Designing a minibinder against bacterial dihydrodipicolinate synthase

Target sequence: MNVEGVILPVTTPYDASSGEIAPVHFRDNLRAWRGTGVHGFVVAGSTGESPLLDEHEIVQLVEWARDVVGPEQVLIAGTGAESTRATIRATRAVAEAGADAVLVRAPAYYRPRMDGETLRVHFEALADASPIPIILYNIPQFVPVEIAPGLLAEVGSHPNIAGIKDSSGDLKVLGALLDAAPAGCRVLVGSGALLYAALETGAAGGIIAMGCIAPRQSVEVYEGFRAGAVGKAGAVQGKITPLHTKIVRDLGVAGVKYALDALGYFGGEPRPPLRPLDDRGRTRVREELAGAGLLSGEDRG

Starting binder sequence: NKVFEKLFEEFEETFEKLEENIEEFEEAVDDGDEEEAEKKAKYIIVYIWLLPNLIRMMERAVEWELEKAQ

Modelled complex:
């Protein structure tokens, strides 16, 4: 599998009265995103609130997404769990539901025991047992267990490990992963602020929450880079970078979901224990959307 | 058509890798290299699982194209 381009880690909408996942809103959001030129989707990633979902809910999200997402766009599911057994079971379940690949974080609860050998054994066991390709997920801000370049060099030659998403936000870390990645193992950036710079460094693309807010612009950065239109691609990156830094990073899932509401998608509130955005946060989001040219100015109406 | 063609190329490449790993498994057995033989047997099984999934994806691509044509 060649995982590349702009891939959206989509949000999970809930019905306000029942608290259950809202499938009509979820499918409507995907219909809107699928027409923007993006190359694929991750359901139940970090932005999709994976840790707050039951396994059967993740399977349902895959089933609903499969109905809407065509074969031109990769469908990835987040299945990382705290045991090798649970990770394998979730991965097999989403594969049966129609996922094309899985995105898998390291286990973190037993952090002091998650050394390189333990992680190697874990990821190899998963890769041996999975009916679909695996993308490793390095996100030290949420999962304080690093997937180091040396580990990637060891496991990345496995035929069922397709790549790694690096959300560290650090080009030196990304570069080290690129240097360590075996042939066929793709490196994807997880920070939208770094999309253009990551492409220049050799990344295959990005799995970026900023793309949920600015899908066409994110695709424009990617395609502009590939076409050699570096000045234009860099300018678009500069314009949308605050969507990552001021919304995704600073306000989290609640900020992304509110931005989607403001843009005419459906965001809604995150599932507890995450809290909804306050009024100051909502104002901040609208300011950043306007600054990126994504809203009609108040001068216009 | 373009999605089907890319999937078919991936199928061919995966099939070639399966054949290569079968040969390497046989060599490892002949050499008495038990660790390498076990590793290649696992990879053979992985490739065996990947091929049916690629076929399903190709079927999906054909069906999707027919729906677009109507």
């Amino acid at each position: 599998m060649n995982v590349e381009g702009v891939i959206l880690p989509v949000t999970t909408p809930y019905d306000a009265s029942s608290g259950e996942i809202a499938p009509v809103h979820f499918r409507d959001n995907l219909r809107a995103w699928r027409g923007t030129g993006v190359h694929g989707f991750v359901v139940a990633g970090s932005t999709g609130e994976s840790p707050l979902l039951d396994e059967h809910e993740i399977v349902q999200l895959v089933e609903w997404a499969r109905d809407v997402v065509g074969p031109e766009q990769v469908l990835i599911a987040g299945t990382g769990a705290e045991s090798t057994r649970a990770t394998i079971r979730a991965t097999r379940a989403v594969a049966e539901a129609g996922a094309d690949a899985v995105l898998v974080r390291a286990p973190a609860y037993y952090r002091p025991r998650m050394d390189g050998e333990t992680l190697r054994v874990h990821f190899e066991a998963l890769a041996d047992a999975s009916p679909i390709p695996i993308i490793l997920y390095n996100i030290p801000q949420f999962v304080p267990v690093e997937i180091a370049p040396g580990l990637l060099a060891e496991v990345g030659s496995h035929p069922n490990i397709a790549g790694i998403k690096d959300s560290s936000g650090d080009l030196k870390v990304l570069g080290a992963l690129l240097d360590a990645a075996p042939a066929g193992c793709r490196v994807l950036v997880g920070s939208g602020a770094l999309l253009y710079a990551a492409l220049e460094t050799g990344a295959a693309g990005g799995i970026i929450a900023m793309g949920c807010i600015a899908p066409r612009q994110s695709v424009e950065v990617y395609e502009g880079f590939r076409a050699g239109a570096v000045g234009k691609a860099g300018a678009v990156q500069g314009k949308i970078t605050p969507l990552h830094t001021k919304i995704v990073r600073d306000l989290g899932v609640a900020g992304v979901k509110y931005a989607l509401d403001a843009l005419g998608y459906f965001g809604g509130e995150p599932r507890p224990p995450l809290r909804p955005l306050d009024d100051r946060g909502r104002t901040r989001v609208r300011e950043e959307l306007a600054g990126a040219g994504l809203l009609s100015g108040e001068d216009r109406g | 058509n373009k999605v089907f063609e890319k999937l078919f190329e991936e199928f061919e490449e995966t099939f070639e890798k399966l054949e290569e790993n079968i040969e390497e498994f046989e060599e490892a057995v002949d050499d008495g290299d038990e660790e390498e033989a076990e590793k290649k047997a696992k990879y053979i099984i992985v490739y065996i699982w990947l091929l049916p999934n690629l076929i399903r994806m190709m079927e999906r691509a054909v069906e999707w194209e027919l729906e677009k044509a109507q």

The site on this lysine biosynthesis enzyme is made mostly of loops and is rich in proline. It takes in the target's N-terminus (Met1, Asn2, Glu4), a patch formed by Arg66, Pro71, Glu72 and Asp100, the stretch from Ala127 to Pro133, and the loop from His158 to Asn160. Every structure and every effect on binding described here comes from computer prediction, and none has been measured.

The binder has 70 residues in two helices. At the start, its first helix puts Val3 against target Pro71 and Glu72, while Glu10 hydrogen bonds to the backbone of target Met1. Along the second helix, Tyr43, Val46 and Tyr47 gather around target Pro159, Trp49 rests on target Pro131, Arg60 pairs with target Asp100, and Ala61 and Trp64 lie against target Pro71. Each design below is made from, and compared with, the best sequence so far, which I call the template. All changes are in the binder.

1. Tyr43Ser + Leu50Gln + Arg60Asp + Trp64Glu. Predicted binding is much weaker, so the template stays. In the template, Tyr43 covers target His158 and Pro159, Leu50 grazes the region around target Pro133, and Trp64 lies over target Val69, Gly70 and Pro71. Arg60 makes its salt bridge with target Asp100, despite also sitting close to the like charge of target Arg66. The variant cannot be placed reliably on the target. It trades nonpolar surface for polar groups and reverses a paired charge, all plausible causes, but their shares cannot be separated here.

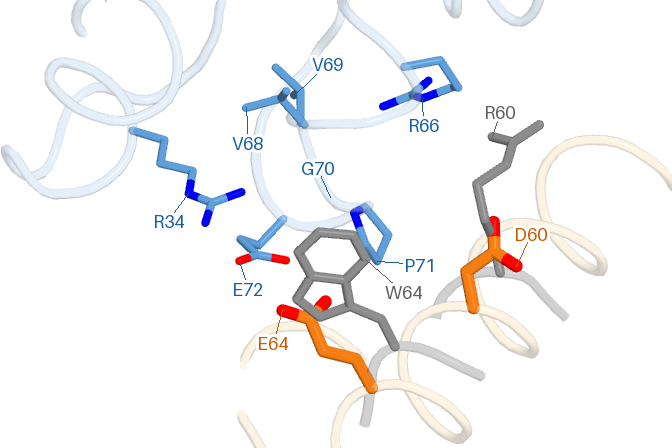
Trp64Glu and Arg60Asp near target Arg66, Val69, Gly70, Pro71 and Glu72, with old side chains in gray, new ones in orange and target residues in blue. Only one of the repeated predictions is pictured each time, with dashes for its possible hydrogen bonds; only those that persist from model to model count as bonds in the text.

2. Tyr47Ser. This change is predicted to be deleterious and is not kept. Tyr47, on the second helix, packs against target Pro159, and with serine there the model finds no dependable binding mode. Aromatic rings make good partners for proline, whose ring hydrogens interact favorably with the aromatic face. Serine is probably too small and polar to replace that contact.

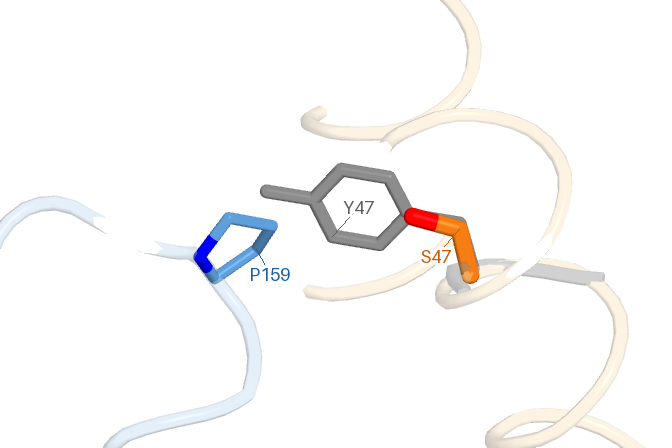
Tyr47Ser beside target Pro159.

3. Trp64Glu. Predicted affinity is lower, and the template is unchanged. The indole of Trp64 covers target Val69, Gly70 and Pro71, whereas the glutamate variant has no well-defined position on the target. A flexible carboxylate is costly to strip of water and likely suits this uncharged surface poorly. The predicted loss is smaller than in design 1, suggesting that the other changes there add damage of their own.

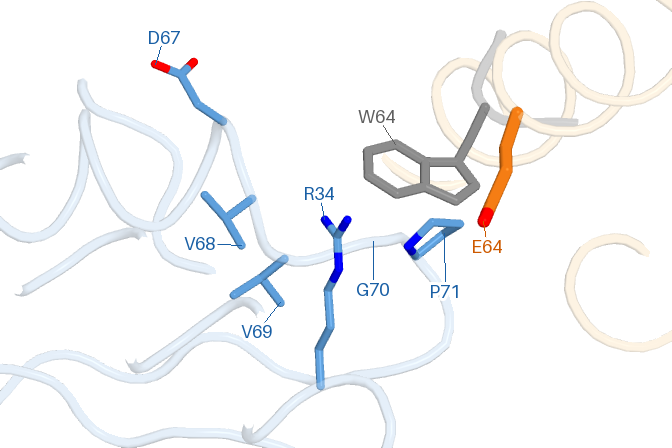
Trp64Glu near target Val69, Gly70 and Pro71.

4. Glu38Val. The change is predicted to be neutral and is not carried forward. Position 38 is on the second helix but makes no persistent contact with the target as either glutamate or valine. Exchanging a charge for a small hydrophobic group seems to matter little when it has no partner across the interface.

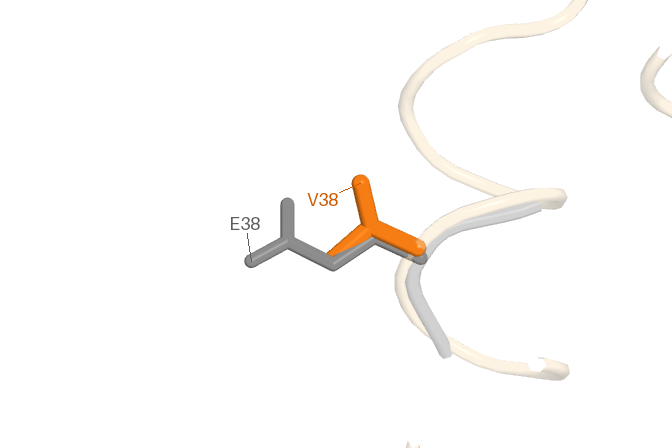
Glu38Val, with no target residue close enough to be drawn.

5. Asn53Leu + Lys68Gln. Predicted affinity increases, and this design becomes the template. Asn53 only brushes target Pro131 and Ile132, but Leu53 packs against target Ile132 and Pro133, a sensible match of nonpolar side chain to nonpolar surface. Position 68 stays clear of the target before and after. Elsewhere, binder Met57 gains packing on target Met1, while Val46 loses its packing on target Asp128, Ala61 on target Pro71, and Trp64 on target Val69. The leucine is the likelier source of the gain, though it is not tested without Gln68.

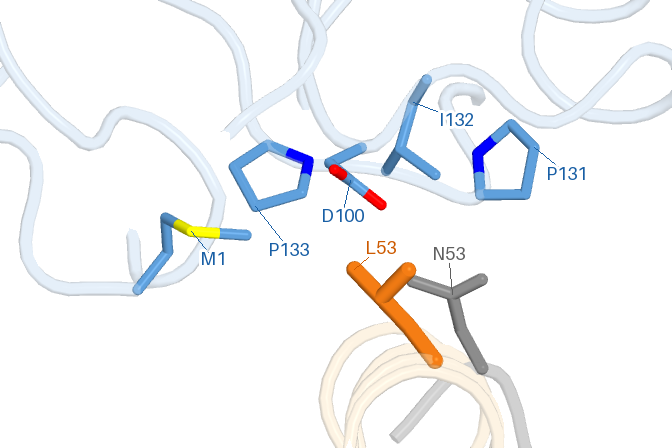
Asn53Leu among target Met1, Asp100, Pro131, Ile132 and Pro133.

6. Trp49Phe. Predicted binding is about the same, so the template keeps its tryptophan. Trp49 spreads across target Ala129, Ser130 and Pro131. The smaller phenylalanine holds on to Pro131 alone, and binder Ala61 regains its packing on target Pro71. This suggests that a ring against the proline is the useful part, and that the extra reach of the indole adds little.

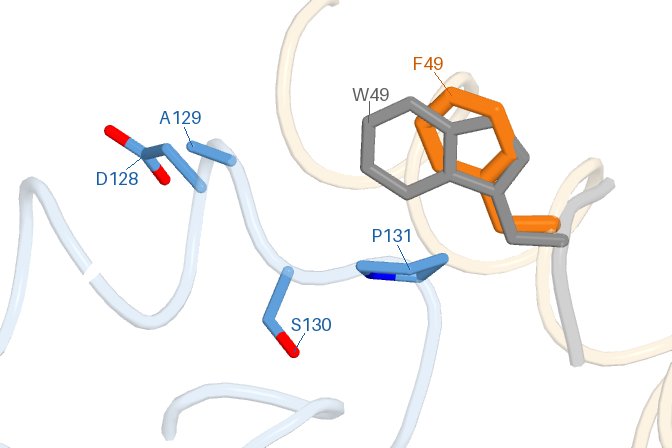
Trp49Phe beside target Asp128, Ala129, Ser130 and Pro131.

7. Lys6Arg + Tyr47Phe + Leu53Pro + Arg60Ala. Together these are expected to reduce affinity sharply, and all are dropped. In the template, Lys6 forms a salt bridge with target Glu4, Tyr47 sits on target Pro159, Leu53 on target Ile132 and Pro133, and Arg60 pairs with target Asp100. No credible complex emerges for the variant. The changes at 6 and 47 are conservative, so suspicion falls on the other two: proline disrupts backbone hydrogen bonding in mid-helix, and alanine cannot make a salt bridge.

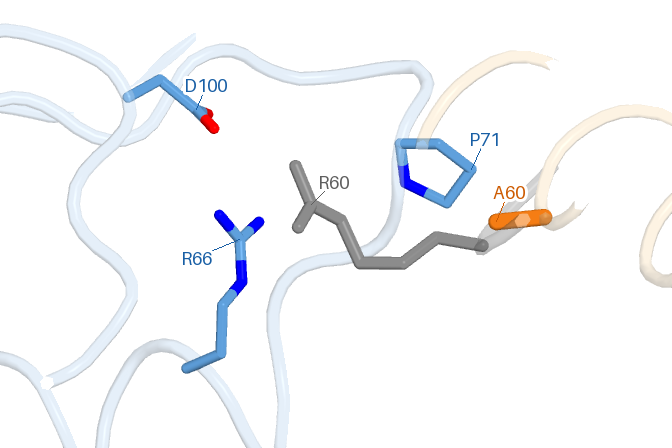
Arg60Ala near target Arg66, Pro71 and Asp100.

8. Glu10Lys + Met57Phe. Predicted affinity is far lower, and the template stands. Binder Glu10 hydrogen bonds to both the backbone and the side chain of target Asn2, while binder Met57 packs on target Met1. With both replaced, the binder's placement becomes uncertain. Lysine cannot accept hydrogen bonds as a carboxylate does, and a rigid phenyl ring may not fit where flexible methionine does. Either could be responsible.

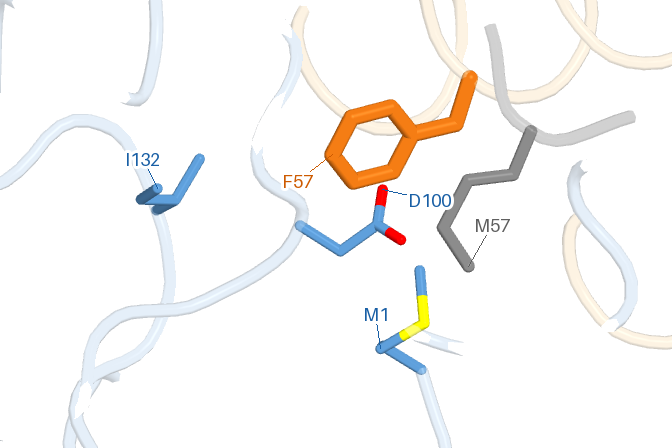
Met57Phe near target Met1, Asp100 and Ile132.

9. Glu10Asp + Arg60Leu. This pair is predicted to be strongly deleterious and is discarded. The template's Glu10 reaches target Asn2 and its Arg60 reaches target Asp100, but the variant does not settle into a trustworthy pose. Aspartate keeps the charge on a shorter side chain, which may fall short of the target. Leucine removes any repulsion with target Arg66, along with the salt bridge. Any benefit from that relief is evidently outweighed in this pair.

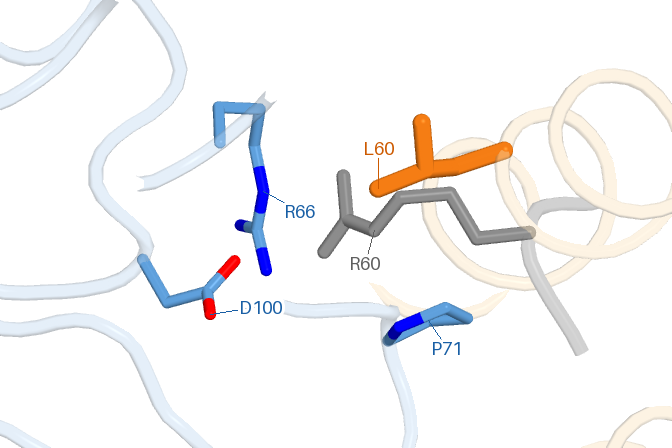
Arg60Leu near target Arg66, Pro71 and Asp100.

10. Leu50Phe. Predicted affinity decreases, so leucine stays. Leu50 packs on target Pro133, and Phe50 keeps that contact while extending to target Pro159 and Asn160. Binder Ala61 also picks up target Pro71, and Trp64 picks up target Val69. However, the neighboring Leu53 loses its packing on target Pro133. The larger ring may be crowding out a well-fitted neighbor, and it shows that touching more of the target need not improve the prediction.

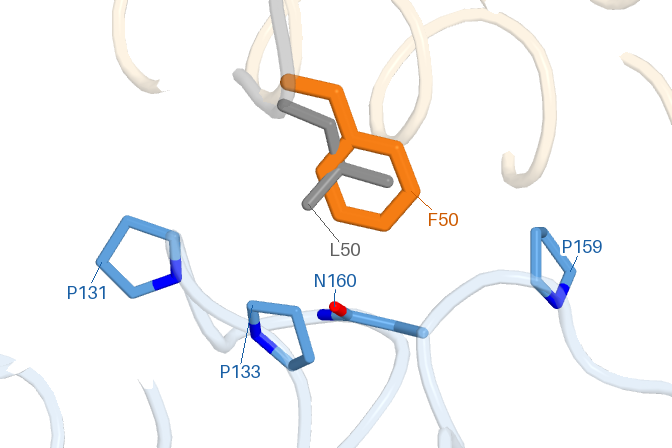
Leu50Phe among target Pro131, Pro133, Pro159 and Asn160.

11. Glu9Lys + Ala41Gly + Ala61Val + Trp64His. Predicted binding is stronger, and all four changes pass into the new template. Positions 9 and 41 have no lasting target contact in either form. Val61 lightly touches target Pro71 and Glu72, where alanine only grazes Pro71, and His64 packs on Pro71 as the tryptophan does. In addition, binder Asn1 gains a hydrogen bond to target Glu72, and Arg60 gains packing on target Pro71. No single change can be credited. Set beside design 3, though, the result suggests that position 64 can use a smaller ring more readily than a carboxylate.

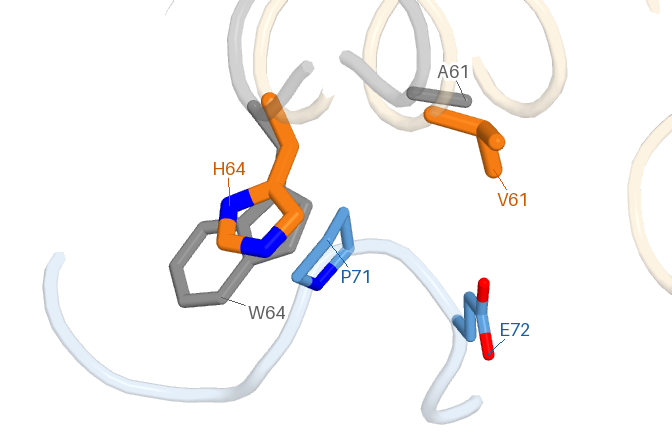
Trp64His and Ala61Val beside target Pro71 and Glu72.

12. Glu10Met + Tyr47His + Trp49Ser + Arg60Ala. Predicted affinity falls steeply, and nothing is retained. The changes remove the carboxylate that bonds to the backbone of target Asn2, the ring lying over target Ala129 to Pro131, and the charge paired with target Asp100. They also put a smaller, more polar ring in place of the tyrosine on target Pro159. The model gives no reliable arrangement for the variant, and with losses spread along the whole interface, the blame cannot be localized.

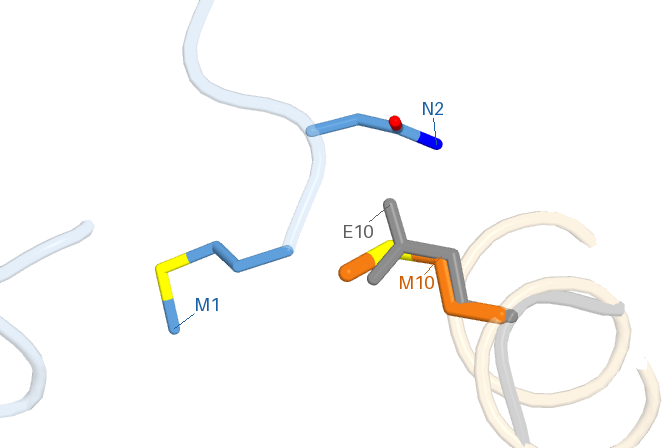
Glu10Met near target Met1 and Asn2, with the variant overlaid on the template's pose.

13. Asn1Ile + Lys42Glu + Tyr43Lys + Tyr47Leu. Much weaker binding is predicted, leaving the template as it is. There, binder Asn1 hydrogen bonds to target Glu72, Lys42 forms a salt bridge with target Asp128, Tyr43 packs on target His158 and Pro159, and Tyr47 also lies on Pro159. The variant has no convincing docked position. Isoleucine lacks a hydrogen-bonding side chain, Glu42 would face a like charge, and Pro159 loses both aromatic partners, any of which could contribute.

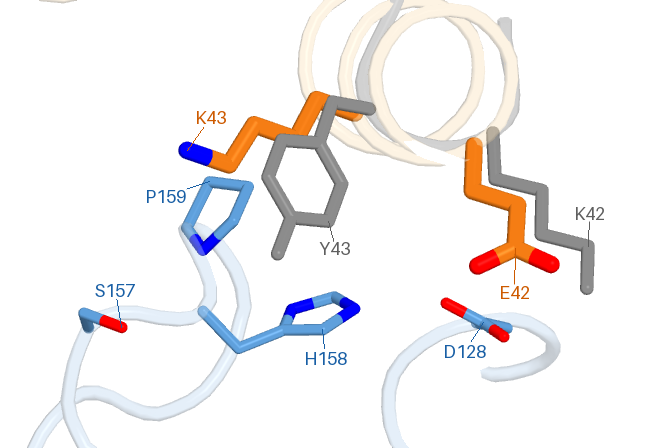
Tyr43Lys and Lys42Glu near target Asp128, His158 and Pro159, with the variant overlaid on the template's pose.

14. Val3Ile + Glu10His + Tyr47Phe + Arg60Glu. The combination is expected to reduce affinity greatly and is set aside. The contacts at stake are Val3 on target Glu72, Glu10 on target Met1 and Asn2, Tyr47 on target Pro159, and Arg60 on target Arg66, Pro71 and Asp100. The new complex is too uncertain to interpret. Glu60 might seem a good match for target Arg66, but it would probably also repel target Asp100, and His10 gives up the carboxylate. The milder changes at 3 and 47 cannot be judged in this company.

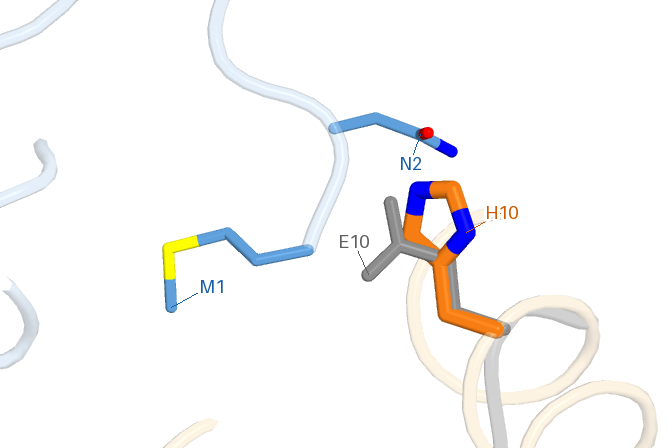
Glu10His near target Met1 and Asn2, with the variant overlaid on the template's pose.

15. Pro52Ile. This change is predicted to be beneficial and joins the template. Neither proline nor isoleucine at 52 makes steady contact with the target, and the only difference elsewhere is the loss of the hydrogen bond from binder Asn1 to target Glu72. The contacts therefore do not explain the gain. One possibility is that removing a mid-helix proline restores a backbone hydrogen bond and steadies the segment carrying Trp49, Leu50 and Leu53.

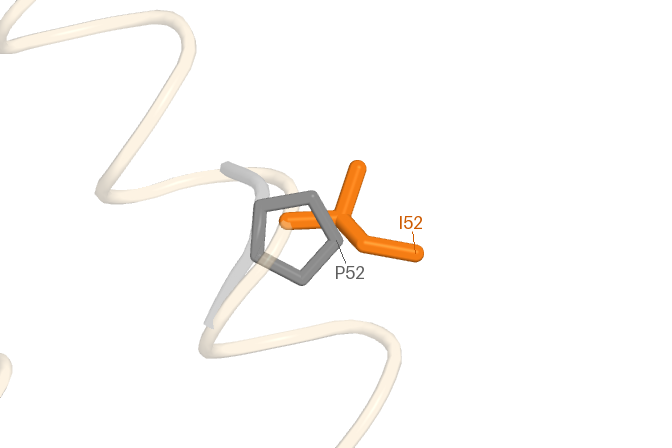
Pro52Ile, with no target residue close enough to be drawn.

16. Glu10Ala + Tyr43Glu. Predicted affinity is far lower, so neither change is adopted. In the template, Glu10 packs on target Met1 and hydrogen bonds to the backbone of Met1 and Asn2, while Tyr43 covers target His158 and Pro159. The model cannot position the variant with any confidence. Alanine cannot make those side-chain hydrogen bonds, and glutamate offers no ring to the proline, so two separate parts of the interface are probably weakened at once.

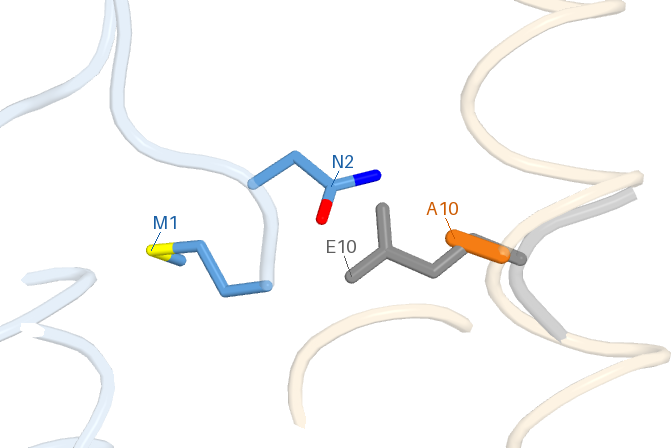
Glu10Ala near target Met1 and Asn2, with the variant overlaid on the template's pose.

The best design overall is design 15, which carries Glu9Lys + Ala41Gly + Pro52Ile + Asn53Leu + Ala61Val + Trp64His + Lys68Gln. Its predicted binding is much stronger than that of the starting binder, and its interface is modelled with confidence.

Final binder sequence: NKVFEKLFKEFEETFEKLEENIEEFEEAVDDGDEEEAEKKGKYIIVYIWLLILLIRMMERVVEHELEQAQ

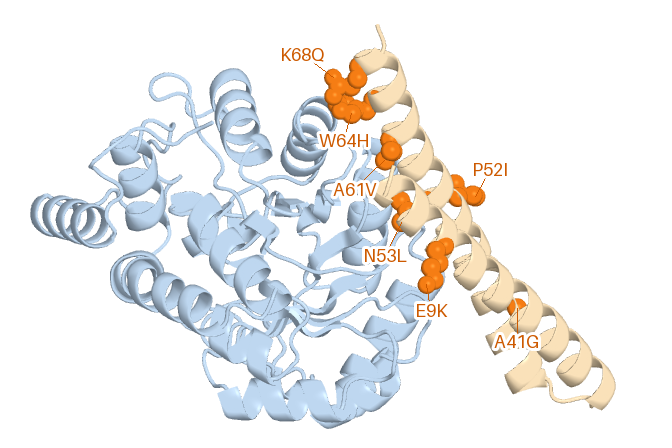
The final complex, with the target in pale blue, the binder in pale orange and side chains that differ from the start as orange spheres.

For this target, the predictions favor rings and well-fitted nonpolar side chains on its prolines. That means binder Tyr43, Val46 and Tyr47 around target Pro159, tryptophan or phenylalanine at 49 on target Pro131, and histidine or tryptophan at 64 on target Pro71. Leucines at 50 and 53 suit target Pro133, with Leu53 also covering target Ile132, and binder Met57 lies against target Met1.

Around this packing, the favored designs keep binder Glu10 on the target's N-terminal backbone, along with salt bridges from Lys6 to target Glu4, Lys42 to target Asp128, and Arg60 to target Asp100. Every design that replaces Glu10 or Arg60 has much lower predicted affinity, although neither is ever changed alone. The single changes give the clearest warnings: avoid serine at 47, glutamate at 64 and the extra bulk of phenylalanine at 50. The predictions also favor keeping proline out of the middle of the second helix, even at a position that does not touch the target.